# Fitting a nanobody to SdhE

How do you grip a tryptophan surrounded by arginines? An indole ring offers a broad, greasy face, while arginine combines a hydrocarbon stalk with a charged tip, so a binder has to accommodate both chemistries in a small space. That was the problem at this site on SdhE, an FAD assembly factor from Gammaproteobacteria. Nothing was tested at the bench: every structure and every change in binding came from a model.

Here is the target: MRTATRSARLRWMCRRGMKELDVLLEAFLEDHGAALEAGGWPQFEEFLQEEDDRLWAWIQGQVRPPEERYQELLEALHGRA

And here is the starting nanobody: QVQLQESGGGLVQAGGSLRLSCAASGSDFSRDNMGWYRQAPGKEREFVAGIAYDGDTVYADSVKGRFTISRDNAKNTVYLQMNSLKPEDTAVYYCAVRVLRSLSGGSDTYDRRLYWGQGTQVTVSS

Backbone model:
């Protein structure tokens, strides 16, 4: 299975229907595309399984995620500036 | 209970066309992402094409320009039009739906919600 398939699948998984979240996720895919193709961020697909409300609450800092390994991902989502 | 039923597979000569259908039931998926994966013998299942809730589409590089995904929300159905088929396209094709909401209540809000059909065989002869 080629890594190029991950990129297309991730673009599909990141389309959620909440505009603010879609913008952040698309930016993450752009900023970290090379790392993702190399197998980096192995927790990302699991993170994307969560409901939009929950993801947004974690991103906004209102609720701490149950998975410690999501902290690095949340920092990357915020650190793109 | 969510069920996905693929149809439209079969045997076709290289260069030919097939149209796969996937009828979903158990919920209204008009606001969810739908897609297709495939698995050839001895290989891992791979992403083929996806269509988002808003109609946006993505394709694996190996099928771009040849395959077209579409959906009919009134029928809760996703389609894969496969043109210019090659022997390398031979595989079992699986419909998939990604549901980002709880279908069974709050206790399973952290569960992954990727639903699969049973698959339909596509065989492309040279």

We will number each chain sequentially, without an antibody numbering scheme. The target presented Arg9, Arg11, Trp12 and Met13 on a helix, followed by a loop carrying Arg15, Arg16 and Gly17. Each mutant was compared with the parent sequence, meaning the best design up to that point.

## 1. Positions 33, 59 and 112

We begin with asparagine 33 to methionine, tyrosine 59 to lysine and arginine 112 to phenylalanine. Asn33, in CDR1, lay against the target's Trp12 and hydrogen-bonded to the backbone of Trp12 and Arg15. Tyr59 grazed the helix, and Arg112 had no steady partner.

Predicted affinity decreased sharply, and no reliable pose emerged. Methionine lacks asparagine's amide, so lost hydrogen bonds were a plausible cause.

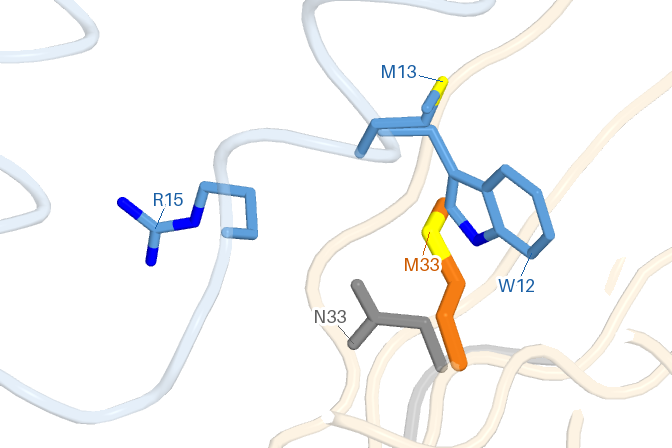
Asparagine 33 to methionine, overlaid on the parent's pose, with the old side chain gray, the new one orange and target Trp12, Met13 and Arg15 blue. Each close-up shows one of several predicted models, with close polar atoms joined by dashes; the text counts only contacts that most of the models share.

## 2. Positions 52, 110 and 112

Next came alanine 52 to valine, tyrosine 110 to serine and arginine 112 to lysine. Ala52 touched the target's Arg15, while Tyr110 rested on its Glu50 and hydrogen-bonded to its Arg54. Arg112 made no lasting contact.

The combination was predicted to be harmless, though no improvement, and the parent sequence stayed. Val52 still touched Arg15, Ser110 and Lys112 engaged nothing, and binder Asp61 picked up target Ala4. Tyr110's contacts appeared dispensable.

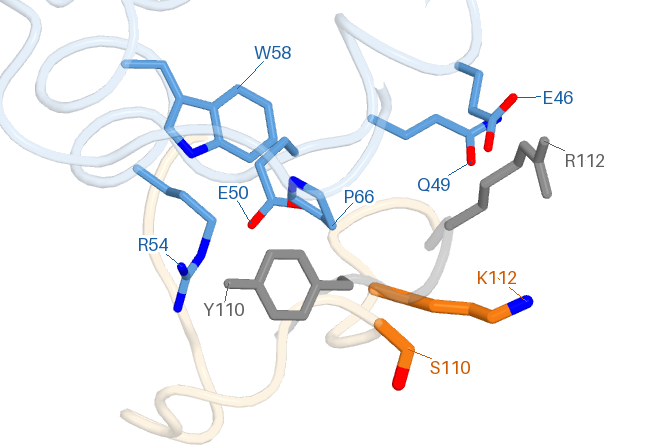
Tyrosine 110 to serine and arginine 112 to lysine, near target Gln49, Glu50 and Arg54.

## 3. Positions 28 and 102

Now take aspartate 28 to serine with serine 102 to arginine. Asp28 had no regular partner, and Ser102 just brushed the target's Glu51.

Computed binding went down, and the complex could not be placed with confidence. Such faint original contacts did not explain the loss.

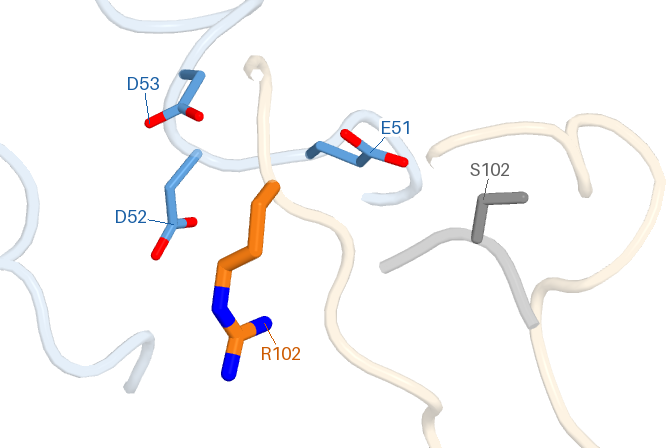
Serine 102 to arginine, overlaid on the parent's pose beside target Glu51, Asp52 and Asp53.

## 4. Positions 31, 53 and 59

This mutant combined arginine 31 to leucine, tyrosine 53 to valine and tyrosine 59 to leucine. Of these, only Tyr53 was well engaged, covering target Arg15, Arg16 and Gly17 and hydrogen-bonding to Asp22.

The mutant was inferior by the score, with an uncertain pose. Valine has neither tyrosine's reach nor its hydroxyl, which may have left that target loop uncovered.

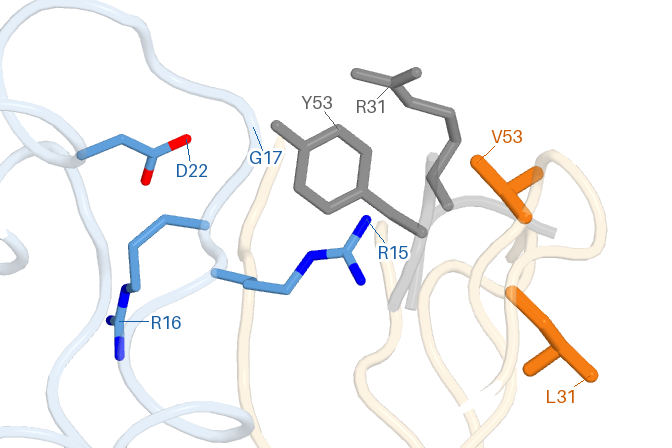
Tyrosine 53 to valine and arginine 31 to leucine, with target Arg15, Arg16, Gly17 and Asp22.

## 5. Positions 35, 109 and 110

Consider glycine 35 to tyrosine, threonine 109 to asparagine and tyrosine 110 to tryptophan. Gly35 skimmed the target's Trp12, Thr109 held nothing steadily, and Tyr110 met target Glu50 and Arg54.

Together they were predicted to be very damaging, and no dependable pose remained. A ring in place of glycine might have crowded Trp12, although the larger Trp110 could also have interfered.

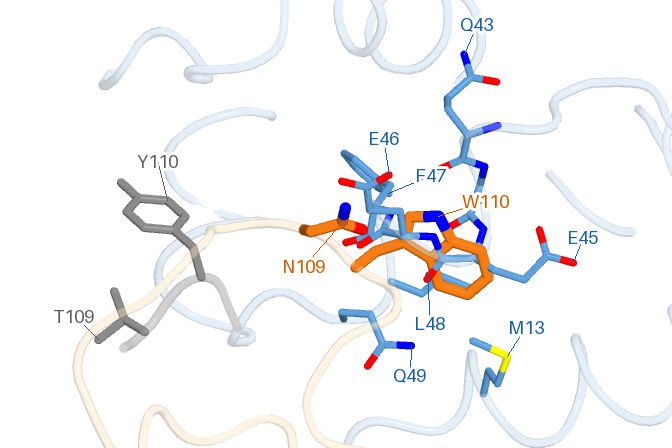
Tyrosine 110 to tryptophan and threonine 109 to asparagine, overlaid on the parent's pose near target Met13 and Gln43 through Gln49.

## 6. Positions 98 and 113

Here both substitutions fell in CDR3: arginine 98 to phenylalanine and arginine 113 to lysine. Arg98 lay against the target's Trp12 and Met13, and Arg113 barely reached its Gln49.

Predicted affinity increased greatly, and this became the parent sequence. Phe98 kept both contacts and added target Arg16. Lys113 settled against Gln49, though near the like charge of Arg16. A neutral ring probably suited this greasy, positively bordered patch better than arginine, but neither substitution was tried alone.

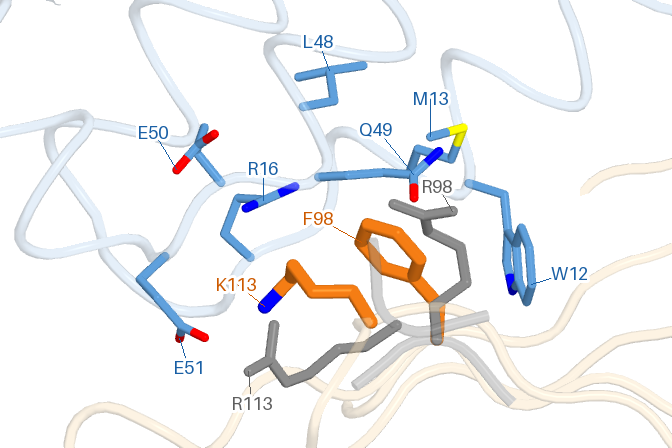
Arginine 98 to phenylalanine and arginine 113 to lysine, with target Trp12, Met13, Arg16 and Gln49.

## 7. Positions 52, 102 and 112

On that background came alanine 52 to phenylalanine, serine 102 to arginine and arginine 112 to threonine. Ala52 touched target Arg15, Ser102 now hydrogen-bonded to target Glu51, and Arg112 remained unengaged.

Computed binding went up, and all three were carried forward. Phe52 spanned the target's Arg11, Trp12 and Arg15, while Arg102 only grazed Glu51 and Thr112 only grazed Gln49. Binder Val58 gained target Ala8, and Lys64 sat near the like-charged Arg11. The ring's wider coverage was the likeliest benefit. Notice that Arg102 had also appeared in the weaker third mutant, so its own effect stayed unclear.

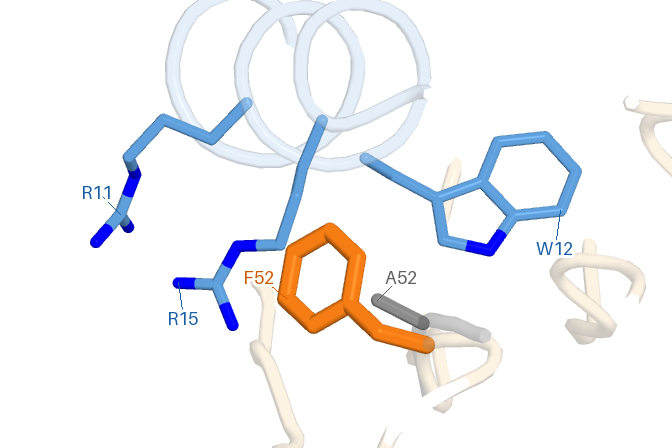
Alanine 52 to phenylalanine, with target Arg11, Trp12 and Arg15.

## 8. Positions 98 and 104

The next pair was phenylalanine 98 to serine and serine 104 to alanine. Phe98 contacted target Trp12, Met13 and Arg16, whereas Ser104 had no consistent partner.

Predicted affinity decreased steeply, leaving no trustworthy pose. Little serine presumably could not fill the space the ring had occupied.

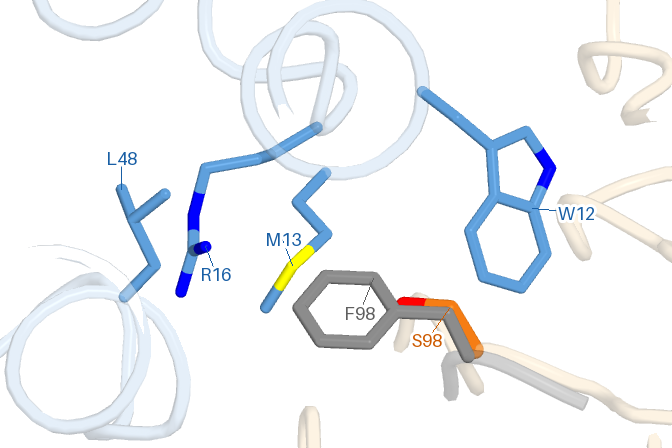
Phenylalanine 98 to serine, with target Trp12, Met13, Arg16 and Leu48.

## 9. Positions 33 and 100

What about asparagine 33 to tyrosine with leucine 100 to glutamate? Asn33 bonded to the target backbone, and Leu100 leaned on the target's Arg16.

The pair was predicted to be severely harmful, and the pose was unresolved. Glutamate might look like a natural partner for arginine, but any attraction apparently failed to offset losing leucine's packing or asparagine's amide.

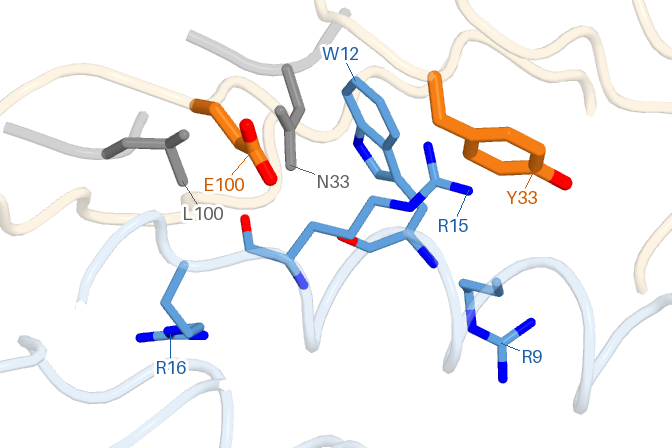
Leucine 100 to glutamate and asparagine 33 to tyrosine, with target Trp12, Arg15 and Arg16.

## 10. Positions 98, 103 and 104

Then came phenylalanine 98 to tyrosine, leucine 103 to arginine and serine 104 to aspartate. Only Phe98 had steady partners, the target's Trp12, Met13 and Arg16.

Computed binding went down a long way. Tyr98 kept Trp12 and Met13 and hydrogen-bonded to Arg16 and the target's Leu48 backbone. Arg103 brushed target Asp53, Asp104 found nothing, and Lys113 left Gln49 and Arg16. The new hydrogen bonds may not have repaid the cost of taking a hydroxyl out of water.

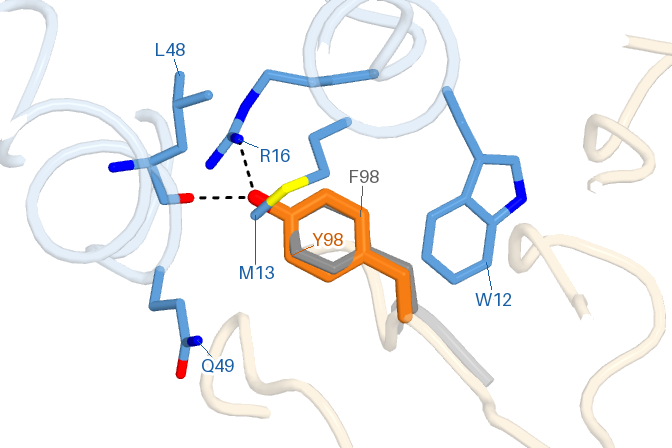
Phenylalanine 98 to tyrosine, with target Trp12, Met13, Arg16 and Leu48.

## 11. Positions 97 and 100

This mutant paired valine 97 to isoleucine with leucine 100 to tyrosine. Val97 lightly touched the target's Trp12, and Leu100 rested on its Arg16.

The result was inferior by the score. Ile97 lost its slight contact, while Tyr100 kept Arg16 and formed a backbone-to-backbone hydrogen bond with target Asp52. Tyr53 gained Arg16, but Phe98 lost it, and Lys113 moved away from Arg16 and Gln49. The added bulk may have disturbed the seating of CDR3.

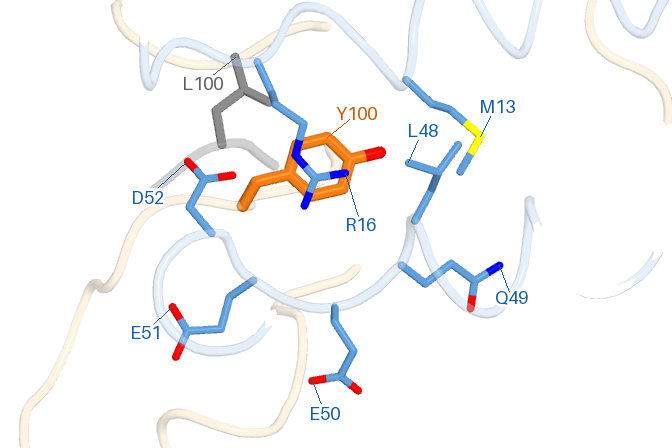
Leucine 100 to tyrosine, with target Arg16, Gln49 and Asp52.

## 12. Positions 33, 54 and 100

Now take asparagine 33 to tyrosine, aspartate 54 to glutamate and leucine 100 to phenylalanine. Asn33 held the target backbone, Asp54 formed a salt bridge with target Arg15, and Leu100 touched Arg16.

Predicted affinity decreased drastically, with no convincing pose. Every side chain had grown and the amide was gone, so crowding and lost hydrogen bonds were both candidates.

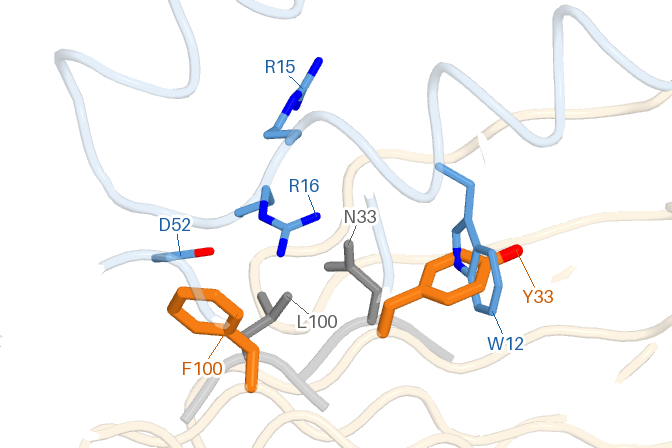
Leucine 100 to phenylalanine and asparagine 33 to tyrosine, overlaid on the parent's pose with target Trp12, Arg15 and Arg16.

## 13. Positions 33 and 114

Here we had asparagine 33 to aspartate and leucine 114 to valine. Both original residues lay against the target's Trp12, with Asn33 also bonding to the backbone.

These modest changes were predicted to be highly damaging, and the pose became uncertain. Aspartate matches asparagine's shape but cannot donate a side-chain hydrogen bond, which may have mattered. The shorter valine could also have lost Trp12.

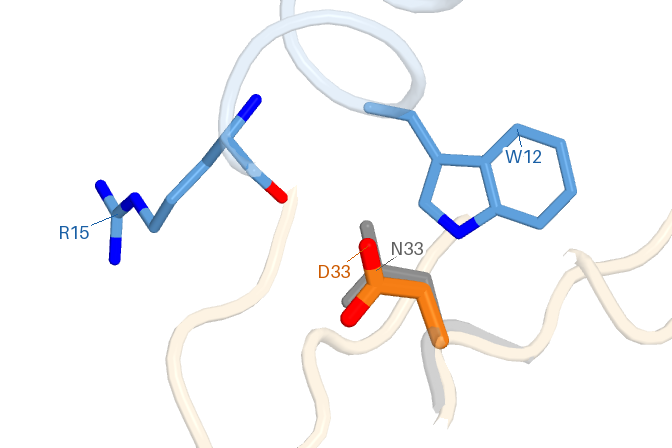
Asparagine 33 to aspartate, overlaid on the parent's pose with target Trp12 and Arg15.

## 14. Positions 53, 98 and 104

Next were tyrosine 53 to methionine, phenylalanine 98 to serine and serine 104 to asparagine. Tyr53 covered target Arg15 and Gly17, Phe98 met Trp12, Met13 and Arg16, and Ser104 was unengaged.

Computed binding went down heavily, and no pose was credible. Removing two rings probably stripped away too much packing.

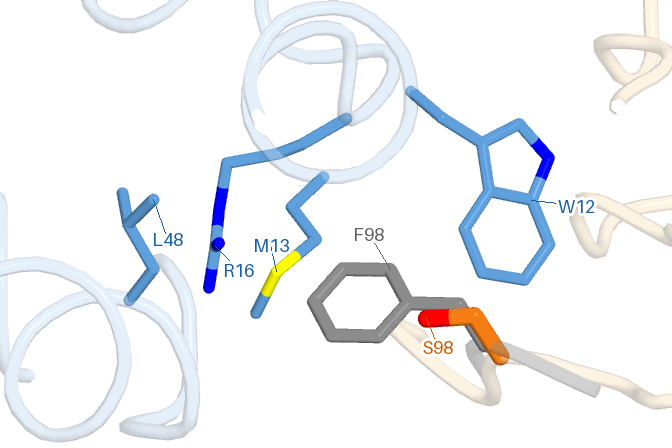
Phenylalanine 98 to serine, shown against target Trp12, Met13, Arg16 and Leu48.

## 15. Positions 52 and 101

Consider phenylalanine 52 to glutamate with arginine 101 to leucine. Phe52 spanned target Arg11, Trp12 and Arg15, while Arg101 skimmed target Glu51.

The mutant was far inferior by the score and had no well-defined pose. Alanine, valine and phenylalanine had all been accommodated at 52, suggesting that this spot preferred a nonpolar group despite the flanking arginines.

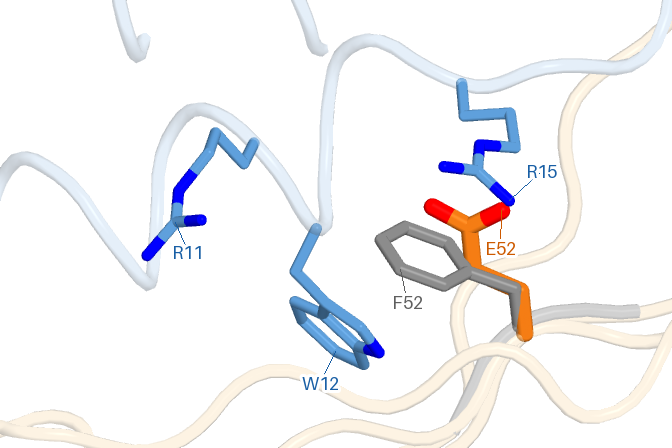
Phenylalanine 52 to glutamate, overlaid on the parent's pose with target Arg11, Trp12 and Arg15.

## 16. Positions 98, 104 and 114

This mutant carried phenylalanine 98 to leucine, serine 104 to histidine and leucine 114 to glutamate. Phe98 and Leu114 both touched the target's Trp12, with Phe98 also reaching Met13 and Arg16. Ser104 had no steady partner.

Predicted affinity decreased substantially. Leu98 lost Arg16, His104 found nothing, and Glu114 kept Trp12 while forming a salt bridge with target Arg9. Arg102 gained target Met18 and a salt bridge to Asp53, and Leu103 reached Gly17. Lys113 lost Gln49, and both it and Lys64 left their like-charged neighbors. Better charge pairing apparently could not compensate for a smaller side chain at 98 or a carboxylate against the indole.

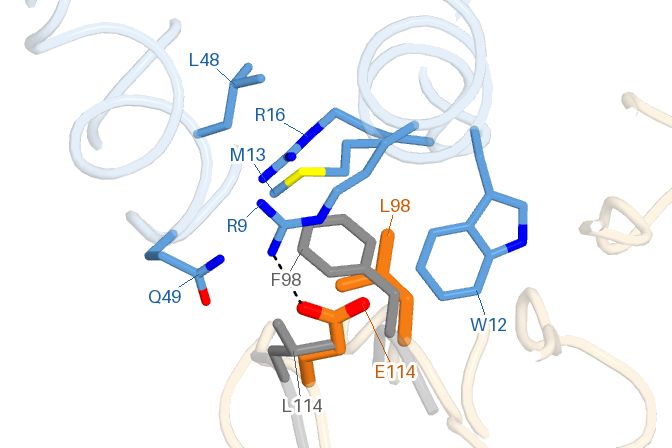
Phenylalanine 98 to leucine and leucine 114 to glutamate, with target Arg9, Trp12, Met13 and Arg16.

## What the predictions favored

The best design was the seventh mutant, carrying Phe52, Phe98, Arg102, Thr112 and Lys113. It was far superior to the start by the score, although its modelled interface was only moderately confident.

Here is its sequence: QVQLQESGGGLVQAGGSLRLSCAASGSDFSRDNMGWYRQAPGKEREFVAGIFYDGDTVYADSVKGRFTISRDNAKNTVYLQMNSLKPEDTAVYYCAVFVLRRLSGGSDTYDTKLYWGQGTQVTVSS

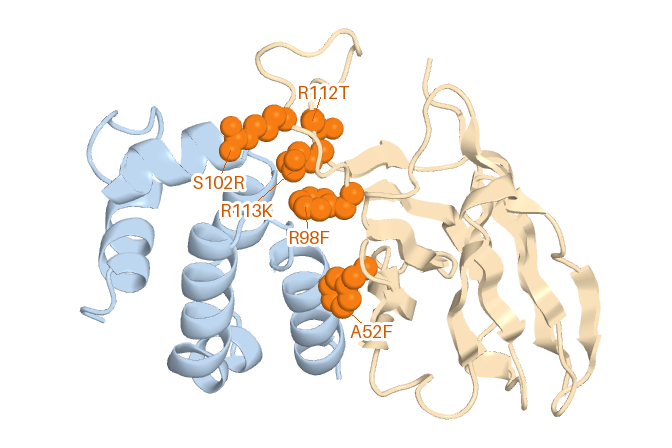
The whole final complex, with the target pale blue, the binder pale orange and the side chains that differ from the start as orange spheres.

So what did this target want? The predictions favored a largely nonpolar enclosure for its Trp12, built from the binder's Phe52 and Phe98 along with Tyr37, Phe47, Val58 and Leu114. They favored an amide at 33 to hydrogen-bond with the target backbone, tyrosine at 53 over Arg15 and Gly17, and leucine at 100 against Arg16. Charge had its place too, with binder Asp54 and Asp56 pairing with Arg15, and Lys113 with Glu51.

They argued against replacing Asn33, shrinking Phe98 or giving it a hydroxyl, adding bulk at 35 or 100, and putting glutamate at the packing positions 52, 100 and 114. Because substitutions always came in groups, each of these preferences remained an inference. Taken together, they favored covering the tryptophan and the arginine stalks with well-fitted hydrocarbon, and pairing charges only where that packing was preserved.